# Nanobody variants against a Paenibacillus barstar family protein

Target, a barstar family protein from Paenibacillus: MTRIHSASNHFVRLDKRGEVYTLDGEYISDFTTFFIALGEAINGPGGYYGFSLDSISDCLCGGFGTVGPFTIHWKNAHYFLERFEEEWDQEERCYGFSPQQYFMDLLTILVSGGVTVNFFSNKIAKQEGDFEMDIN

Starting nanobody (both chains numbered sequentially): EVQLVESGGGLVQPGGSLTLSCAASGSDFIPFYMAWYRQAPGKKRELVAGIILARSRNYADSVKGRFTISRDNAKNSVYLQMNSLRAEDTAVYYCAVIFDTRGDDQHWGQGTLVTVSS

This is the structural model for those sequences.
């Protein structure tokens, strides 16, 4: 018999638990890019783990590579959060859509699915003191 | 290791204003939740204001319309603008943070005294 059967079965994905996934926030500036980054972190290049609140809720039920509990380390989250501060208030007022509420709903779904999110930034300025500001 | 350093406390007359500041130093975490609590002599520590990331704010009823919380994620700092101060606002004010969305590990500053007296 051919080795093709073994190779095909080797790509079947079983749900992992207890993982830590690191997102490169440099490429995350909206919800679409968040889902792209999450899918790639969990399931590799071109990988899928939702594209909406409903679809990520389904993924957290199993069959898509991972289930809770797991942790997301969101590096460079300031790219997303700063846009959130400057632009999304305007969208909320103009369109009846609340990006803030959508984001809180996303976090609620994640927490309910056993997912912890940690936000990081390499842009955090040092406190007042003896050190000079380091601008890259 | 993260340290929380409050500043801006002092003596002020009724109707006056103060701005409290708190900086979280020594970490590249962006705190999920930052808050101000206060404790008057003989009373339990109570929440005054909280802010989730940069946007979702909540206030104690006794301070609504007078106090404003804000944060600057680039400085990992949270601020409390206190206007129309009253004698009952006299307390030690504490900065608090929660770093992740699990919400079960709260860190505290040392506190700064606000005294509202003529």
């Amino acid at each position: 018999m051919t080795r093709i059967h073994s190779a095909s079965n080797h790509f079947v994905r079983l749900d992992k638990r207890g993982e830590v996934y690191t997102l490169d926030g440099e490429y995350i500036s909206d919800f679409t890019t968040f889902f792209i980054a999450l899918g790639e972190a969990i399931n590799g290049p071109g990988g899928y783990y939702g594209f909406s609140l409903d679809s990520i809720s389904d993924c957290l039920c199993g069959g898509f590579g991972t289930v809770g509990p797991f942790t997301i380390h969101w590096k460079n989250a300031h790219y997303f959060l700063e846009r959130f501060e400057e632009e999304w208030d305007q969208e909320e007022r103009c369109y009846g859509f609340s990006p803030q509420q959508y984001f809180m709903d996303l976090l609620t779904i994640l927490v309910s699915g056993g997912v912890t999110v940690n936000f990081f930034s390499n842009k955090i300025a040092k406190q007042e003191g003896d050190f000079e500001m380091d601008i890259n | 290791e993260v340290q929380l350093v409050e500043s801006g406390g002092g003596l002020v007359q009724p109707g006056g204003s103060l701005t409290l500041s708190c900086a979280a130093s020594g970490s590249d975490f962006i705190p999920f939740y930052m808050a101000w609590y206060r404790q008057a002599p003989g009373k339990k520590r109570e929440l005054v204001a909280g802010i989730i990331l940069a946007r979702s704010r909540n206030y104690a009823d006794s301070v609504k319309g007078r106090f404003t919380i804000s944060r600057d994620n680039a400085k990992n700092s949270v601020y409390l603008q206190m206007n129309s101060l009253r004698a009952e606002d006299t307390a030690v004010y504490y900065c608090a943070v929660i770093f992740d969305t699990r919400g079960d590990d709260q860190h505290w500053g040392q506190g700064t005294l606000v005294t509202v007296s003529s």

All structures and mutation effects described here were predicted by computation, not measured.

1. The nanobody mutation Thr101→Ile, in CDR3, came out far behind the starting design in the prediction. Thr101 had made a backbone-to-backbone hydrogen bond with target Val117, and its hydroxyl had also bonded to that residue's backbone. Isoleucine is similarly branched but lacks the hydroxyl, which may explain why the variant could not be placed reliably.

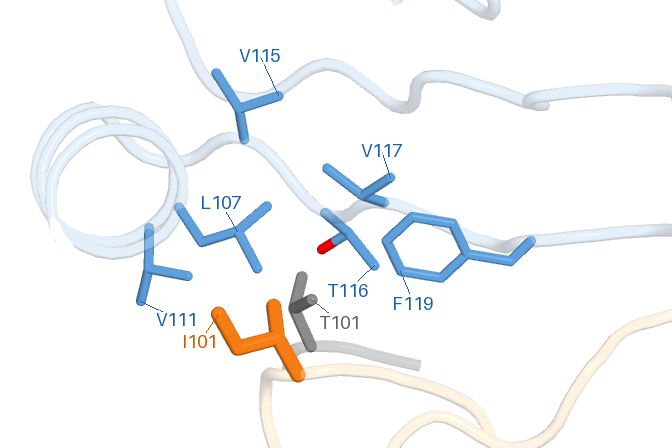
Thr101→Ile overlaid on the earlier pose, with the old side chain gray, the new one orange and target residues, including Leu107, Val117 and Phe119, blue. Throughout, dashed lines are the polar contacts of just the one model drawn; a bond that most other predictions lack is treated as absent in the text.

2. Ile30→Arg in CDR1, together with Thr101→Tyr, greatly underperformed the starting design in silico. Ile30 had rested against target Ala77, Leu81 and Phe119 through Ser121, with a backbone hydrogen bond to Phe119. No dependable pose emerged. A charge in this largely nonpolar patch and a bulky ring at 101 were both plausible causes.

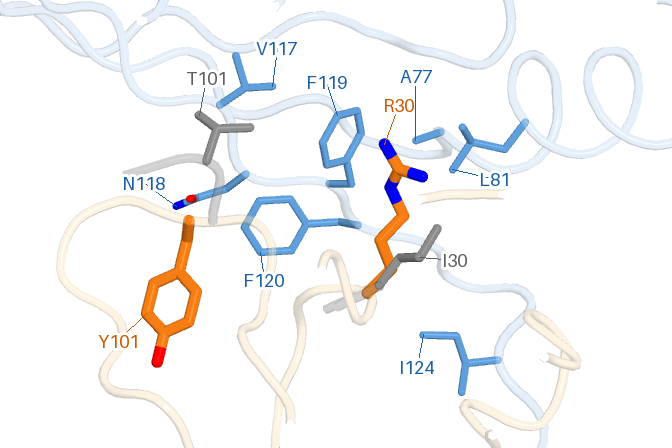
Ile30→Arg and Thr101→Tyr overlaid on the earlier pose, with target Ala77, Leu81, Val117 and Phe119.

3. Ile52→Met, in CDR2, was predicted to impair binding relative to the starting design. Ile52 had touched target Met104, whereas the variant's placement was uncertain. Methionine is also hydrophobic, so its extra length or flexibility may have been the difficulty.

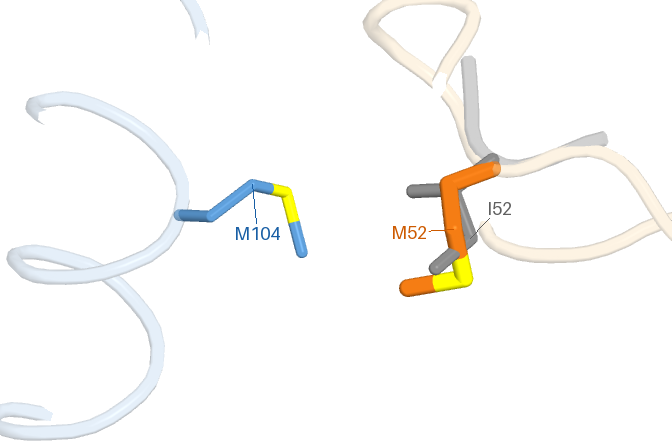
Ile52→Met beside target Met104.

4. Ile30→Met gave a poorer predicted binder than the starting design. Methionine kept the backbone bond to target Phe119 but lost contact with Ala77 and Phe120, and nanobody Asp28 lost its backbone bond to target Ser121. Added packing by nanobody Phe32 and Thr101 did not compensate, suggesting that isoleucine's compact branch seated CDR1 better.

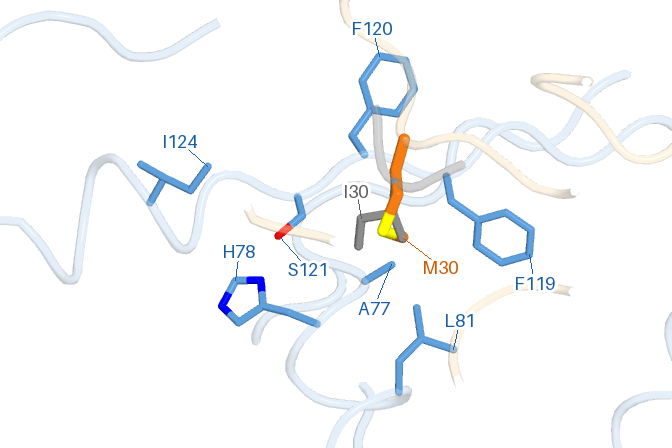
Ile30→Met among target Ala77, Leu81, Phe119, Phe120 and Ser121.

5. The predicted effect of Ile30→Leu with Asp100→Tyr was strongly negative, and the starting design remained the running best. Asp100, in CDR3, had lain against target Thr116 and Asn118. Without a reliable pose for the variant, contacts could not show whether the shifted branch at 30 or the large ring at 100 was responsible.

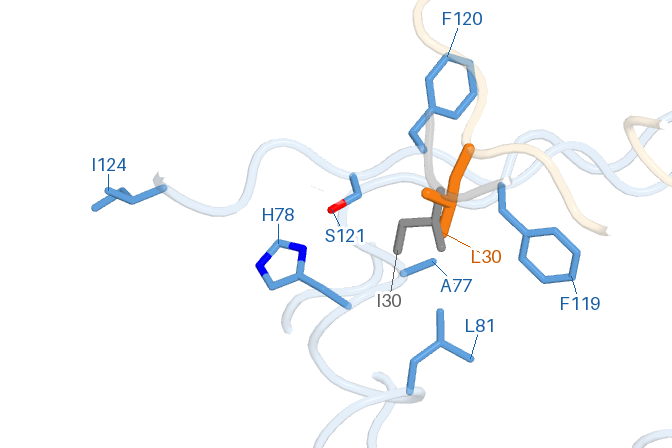
Ile30→Leu with target Ala77, Leu81, Phe119 and Phe120.

6. Leu53→Ile and Ala54→Ile, both in CDR2, came out far ahead in the prediction and were carried forward as the running best. Position 53 kept its contacts with target Leu81 and Phe119. Ala54 had made no steady contact, but Ile54 reached target Phe84, Gln100, Phe103 and Met104, while nanobody Thr101 gained packing against target Val117. Filling this mostly hydrophobic helical surface probably helped, although neither mutation was tested alone.

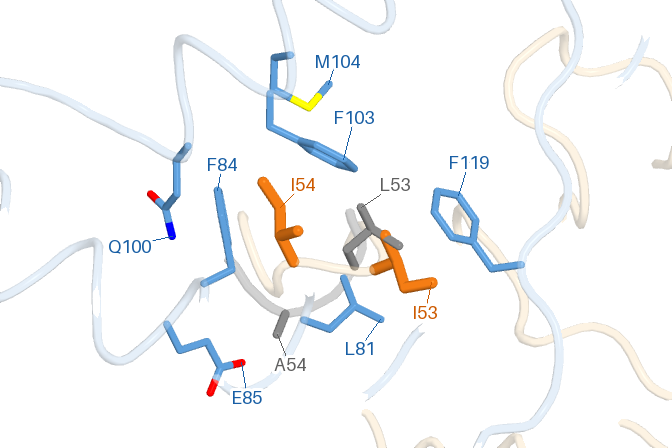
Leu53→Ile and Ala54→Ile with target Leu81, Phe84, Gln100, Phe103, Met104 and Phe119.

7. Ile52→Leu with Arg102→Pro underperformed the running best in silico. Leu52 still touched target Met104. Arg102, in CDR3, had hydrogen-bonded to the backbone of target Val111 and lain along Val111, Val115 and Thr116. Proline kept only Thr116, and nanobody Asp100 lost its own contact there. Proline's short reach and lack of a hydrogen-bond donor offered an explanation, though Leu52 may have contributed.

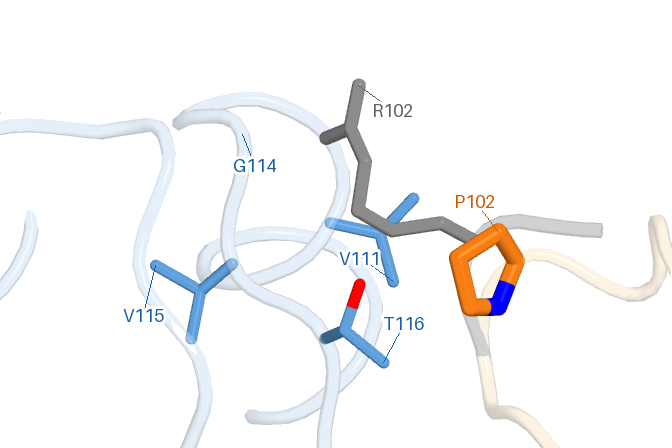
Arg102→Pro near target Val111, Gly114, Val115 and Thr116.

8. Ile54→Leu and Arg55→Asn in CDR2 were together predicted to impair binding. Leu54 kept target Phe103, added Leu81 and made a backbone hydrogen bond to Gln100, but no longer met Phe84 or Met104. Asn55 replaced a salt bridge to target Glu85 with a hydrogen bond and packing. Either the altered hydrophobic fit or the lost charge could have accounted for the decline.

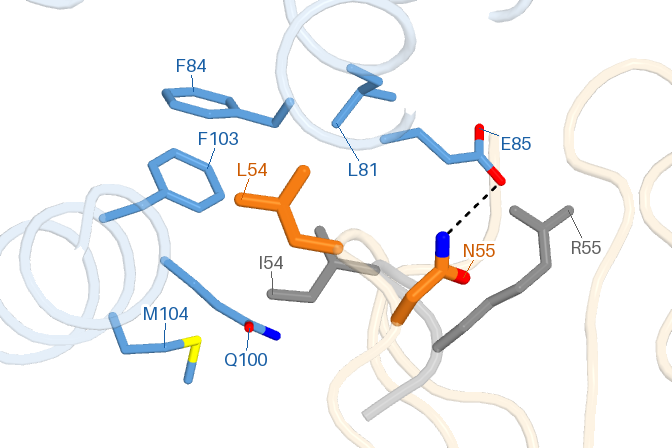
Ile54→Leu and Arg55→Asn with target Leu81, Phe84, Glu85, Gln100, Phe103 and Met104.

9. Combining Ile52→Gln with Phe99→Asp produced a much poorer predicted binder, with no trustworthy pose. Glutamine put a polar amide where isoleucine had met target Met104. Phe99, in CDR3, had only grazed target Val117 and Asn118, but its ring might have supported the loop. The two effects could not be separated.

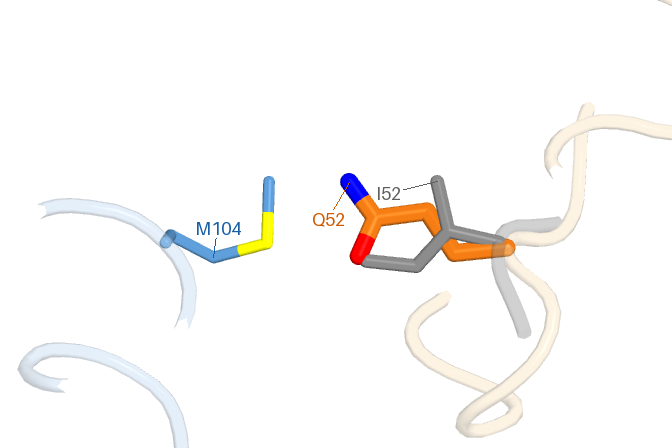
Ile52→Gln overlaid on the earlier pose, beside target Met104.

10. Asp28→Glu in CDR1 and Arg57→Thr in CDR2 outperformed the running best in silico, and both were kept. Glu28 lay against target Phe120 in place of Asp28's backbone bond to Ser121, and nanobody Ile53 gained target Phe103. Position 57 had no steady target contact before or after. These modest changes did not clearly explain the gain or assign it to either mutation.

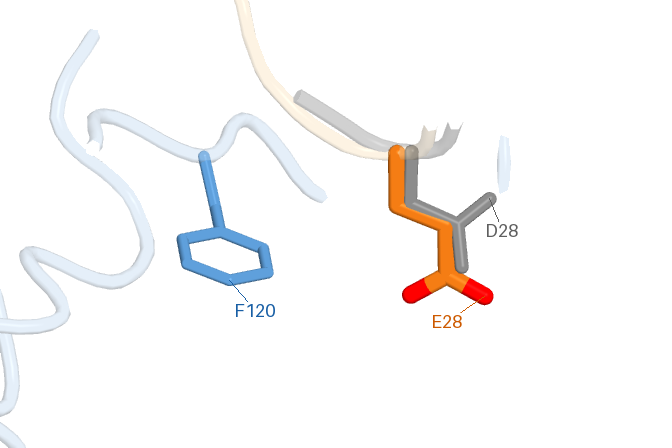
Asp28→Glu beside target Phe120.

11. Phe29→Glu, in CDR1, was predicted to improve binding and entered the running best. Glutamate preserved the packing against target Asn118 and Phe120 and added a hydrogen bond to Asn118. Nanobody Glu28 traded its contact with target Phe120 for the backbone bond to Ser121, while nanobody Arg55 lost its packing and salt bridge with target Glu85. Removing the bulky ring may have let CDR1 sit better along the target strand.

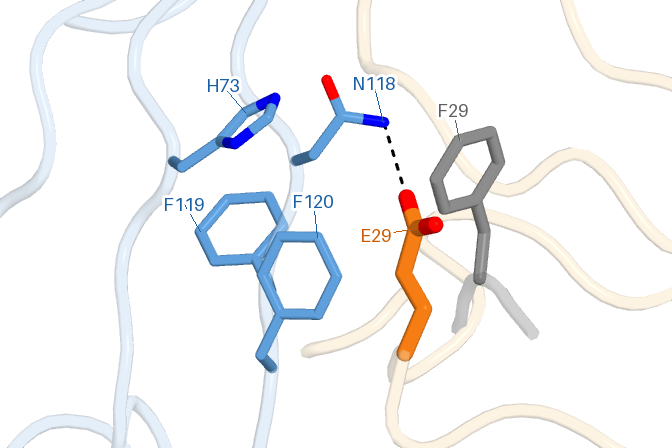
Phe29→Glu with target His73, Asn118, Phe119 and Phe120.

12. Ile53→Val with Thr101→Ile fell far behind the running best in the prediction. The shorter Val53 retained target Leu81 and Phe103 but lost Phe119. Ile101 touched target Leu107 and Val111, giving up threonine's packing on Val117 and Phe119 and its hydrogen bonds to Val117. The pose shifted, and new contacts elsewhere did not compensate. Given trial 1, losing Thr101 was probably a major cause.

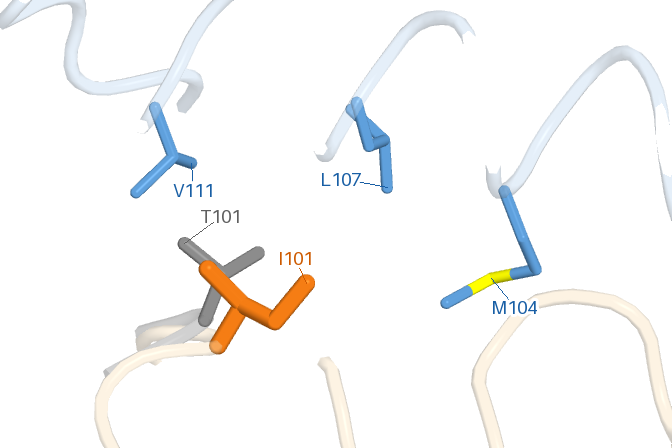
Thr101→Ile with target Met104, Leu107 and Val111, the old nanobody overlaid on the new pose.

13. Glu28→Arg with Ile52→Val left predicted binding about unchanged, and neither was kept. Arg28 maintained the backbone bond to target Ser121, hydrogen-bonded to the backbone of Asn122 and touched Asn122 and Lys126. Val52 lost steady contact with target Met104. A gain and a loss may have cancelled, or both mutations may have mattered little.

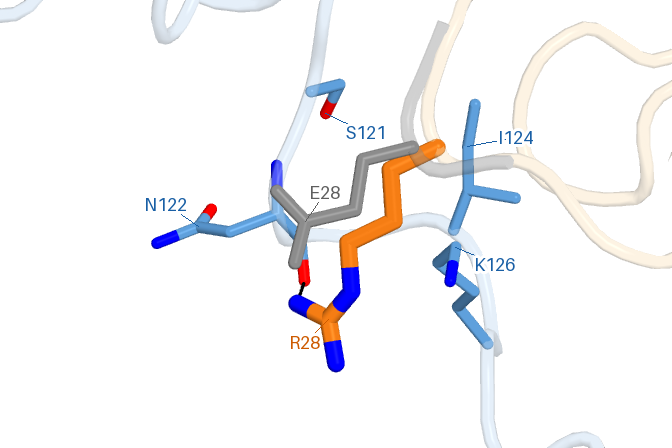
Glu28→Arg near target Ser121, Asn122, Ile124 and Lys126.

14. Gly26→Leu and Glu29→Ala, both in CDR1, came out roughly level in the prediction, so the running best stood. Neither residue at 26 engaged the target steadily. Ala29 kept target Phe120 but lost the packing and hydrogen bond with Asn118. Unless Leu26 compensated, this suggested that trial 11 owed more to removing phenylalanine than to adding that bond.

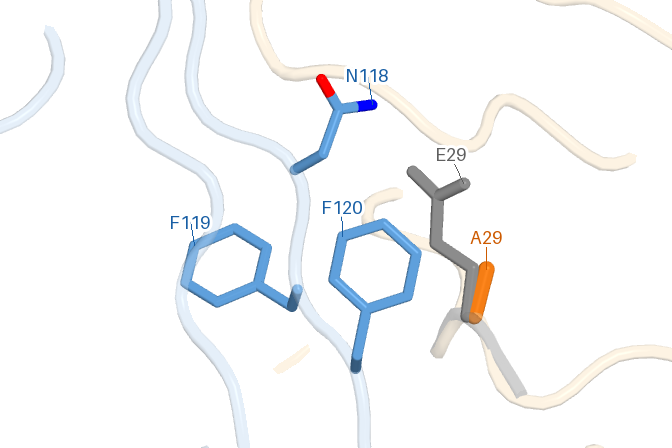
Glu29→Ala with target Asn118, Phe119 and Phe120.

15. Thr101→Tyr alone had a strongly negative predicted effect. The pose shifted, and tyrosine lay against target Met104, Leu107, Thr108 and Val111, hydrogen-bonding to Thr108. The bonds to target Val117 disappeared, as did nanobody Asp100's contact with target Thr116. A hydroxyl at the end of a large ring apparently could not replace one held close to the backbone.

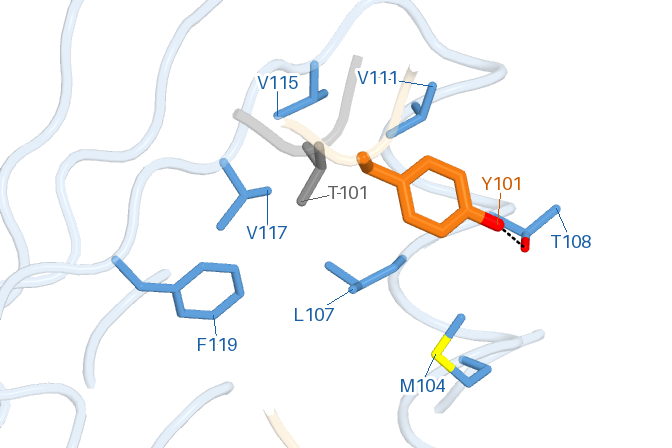
Thr101→Tyr among target Met104, Leu107, Thr108, Val111 and Val117.

The best design overall came from trial 11. It carried Asp28→Glu, Phe29→Glu, Leu53→Ile, Ala54→Ile and Arg57→Thr, and was a far better predicted binder than the start, with a confidently modelled interface.

Final nanobody: EVQLVESGGGLVQPGGSLTLSCAASGSEEIPFYMAWYRQAPGKKRELVAGIIIIRSTNYADSVKGRFTISRDNAKNSVYLQMNSLRAEDTAVYYCAVIFDTRGDDQHWGQGTLVTVSS

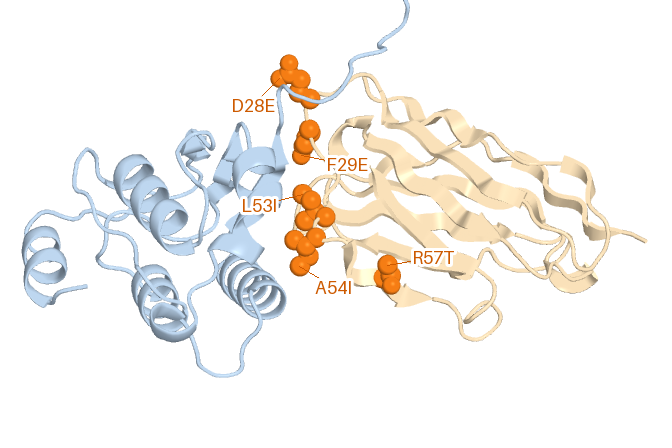
The final complex, with the target pale blue, the nanobody pale orange and side chains that differ from the start as orange spheres.

The predictions favored a binder that hydrogen-bonded along the target's backbone from Val117 to Ser121 and covered the neighbouring helices with hydrophobic side chains. Nanobody Thr101 supplied a small, hydroxyl-bearing side chain at target Val117, and Ile30 a branched nonpolar one at target Phe119. Every variant replacing either fell behind. Isoleucines at nanobody positions 53 and 54 together brought the largest gain, covering target Leu81, Phe84, Phe103 and Met104. The favored design also kept Ile52 against target Met104 and a long hydrogen-bond donor, Arg102, by target Val111 and Thr116.

Nanobody positions 28 and 29 appeared more tolerant, although glutamate was preferred to phenylalanine at 29. The predictions disfavored isoleucine or tyrosine at 101 and methionine at 30 or 52. Arginine or leucine at 30, leucine or glutamine at 52, Val53, Leu54, Asn55, Asp99, Tyr100 and Pro102 were tried only in pairs that underperformed, so the case for avoiding each was less certain.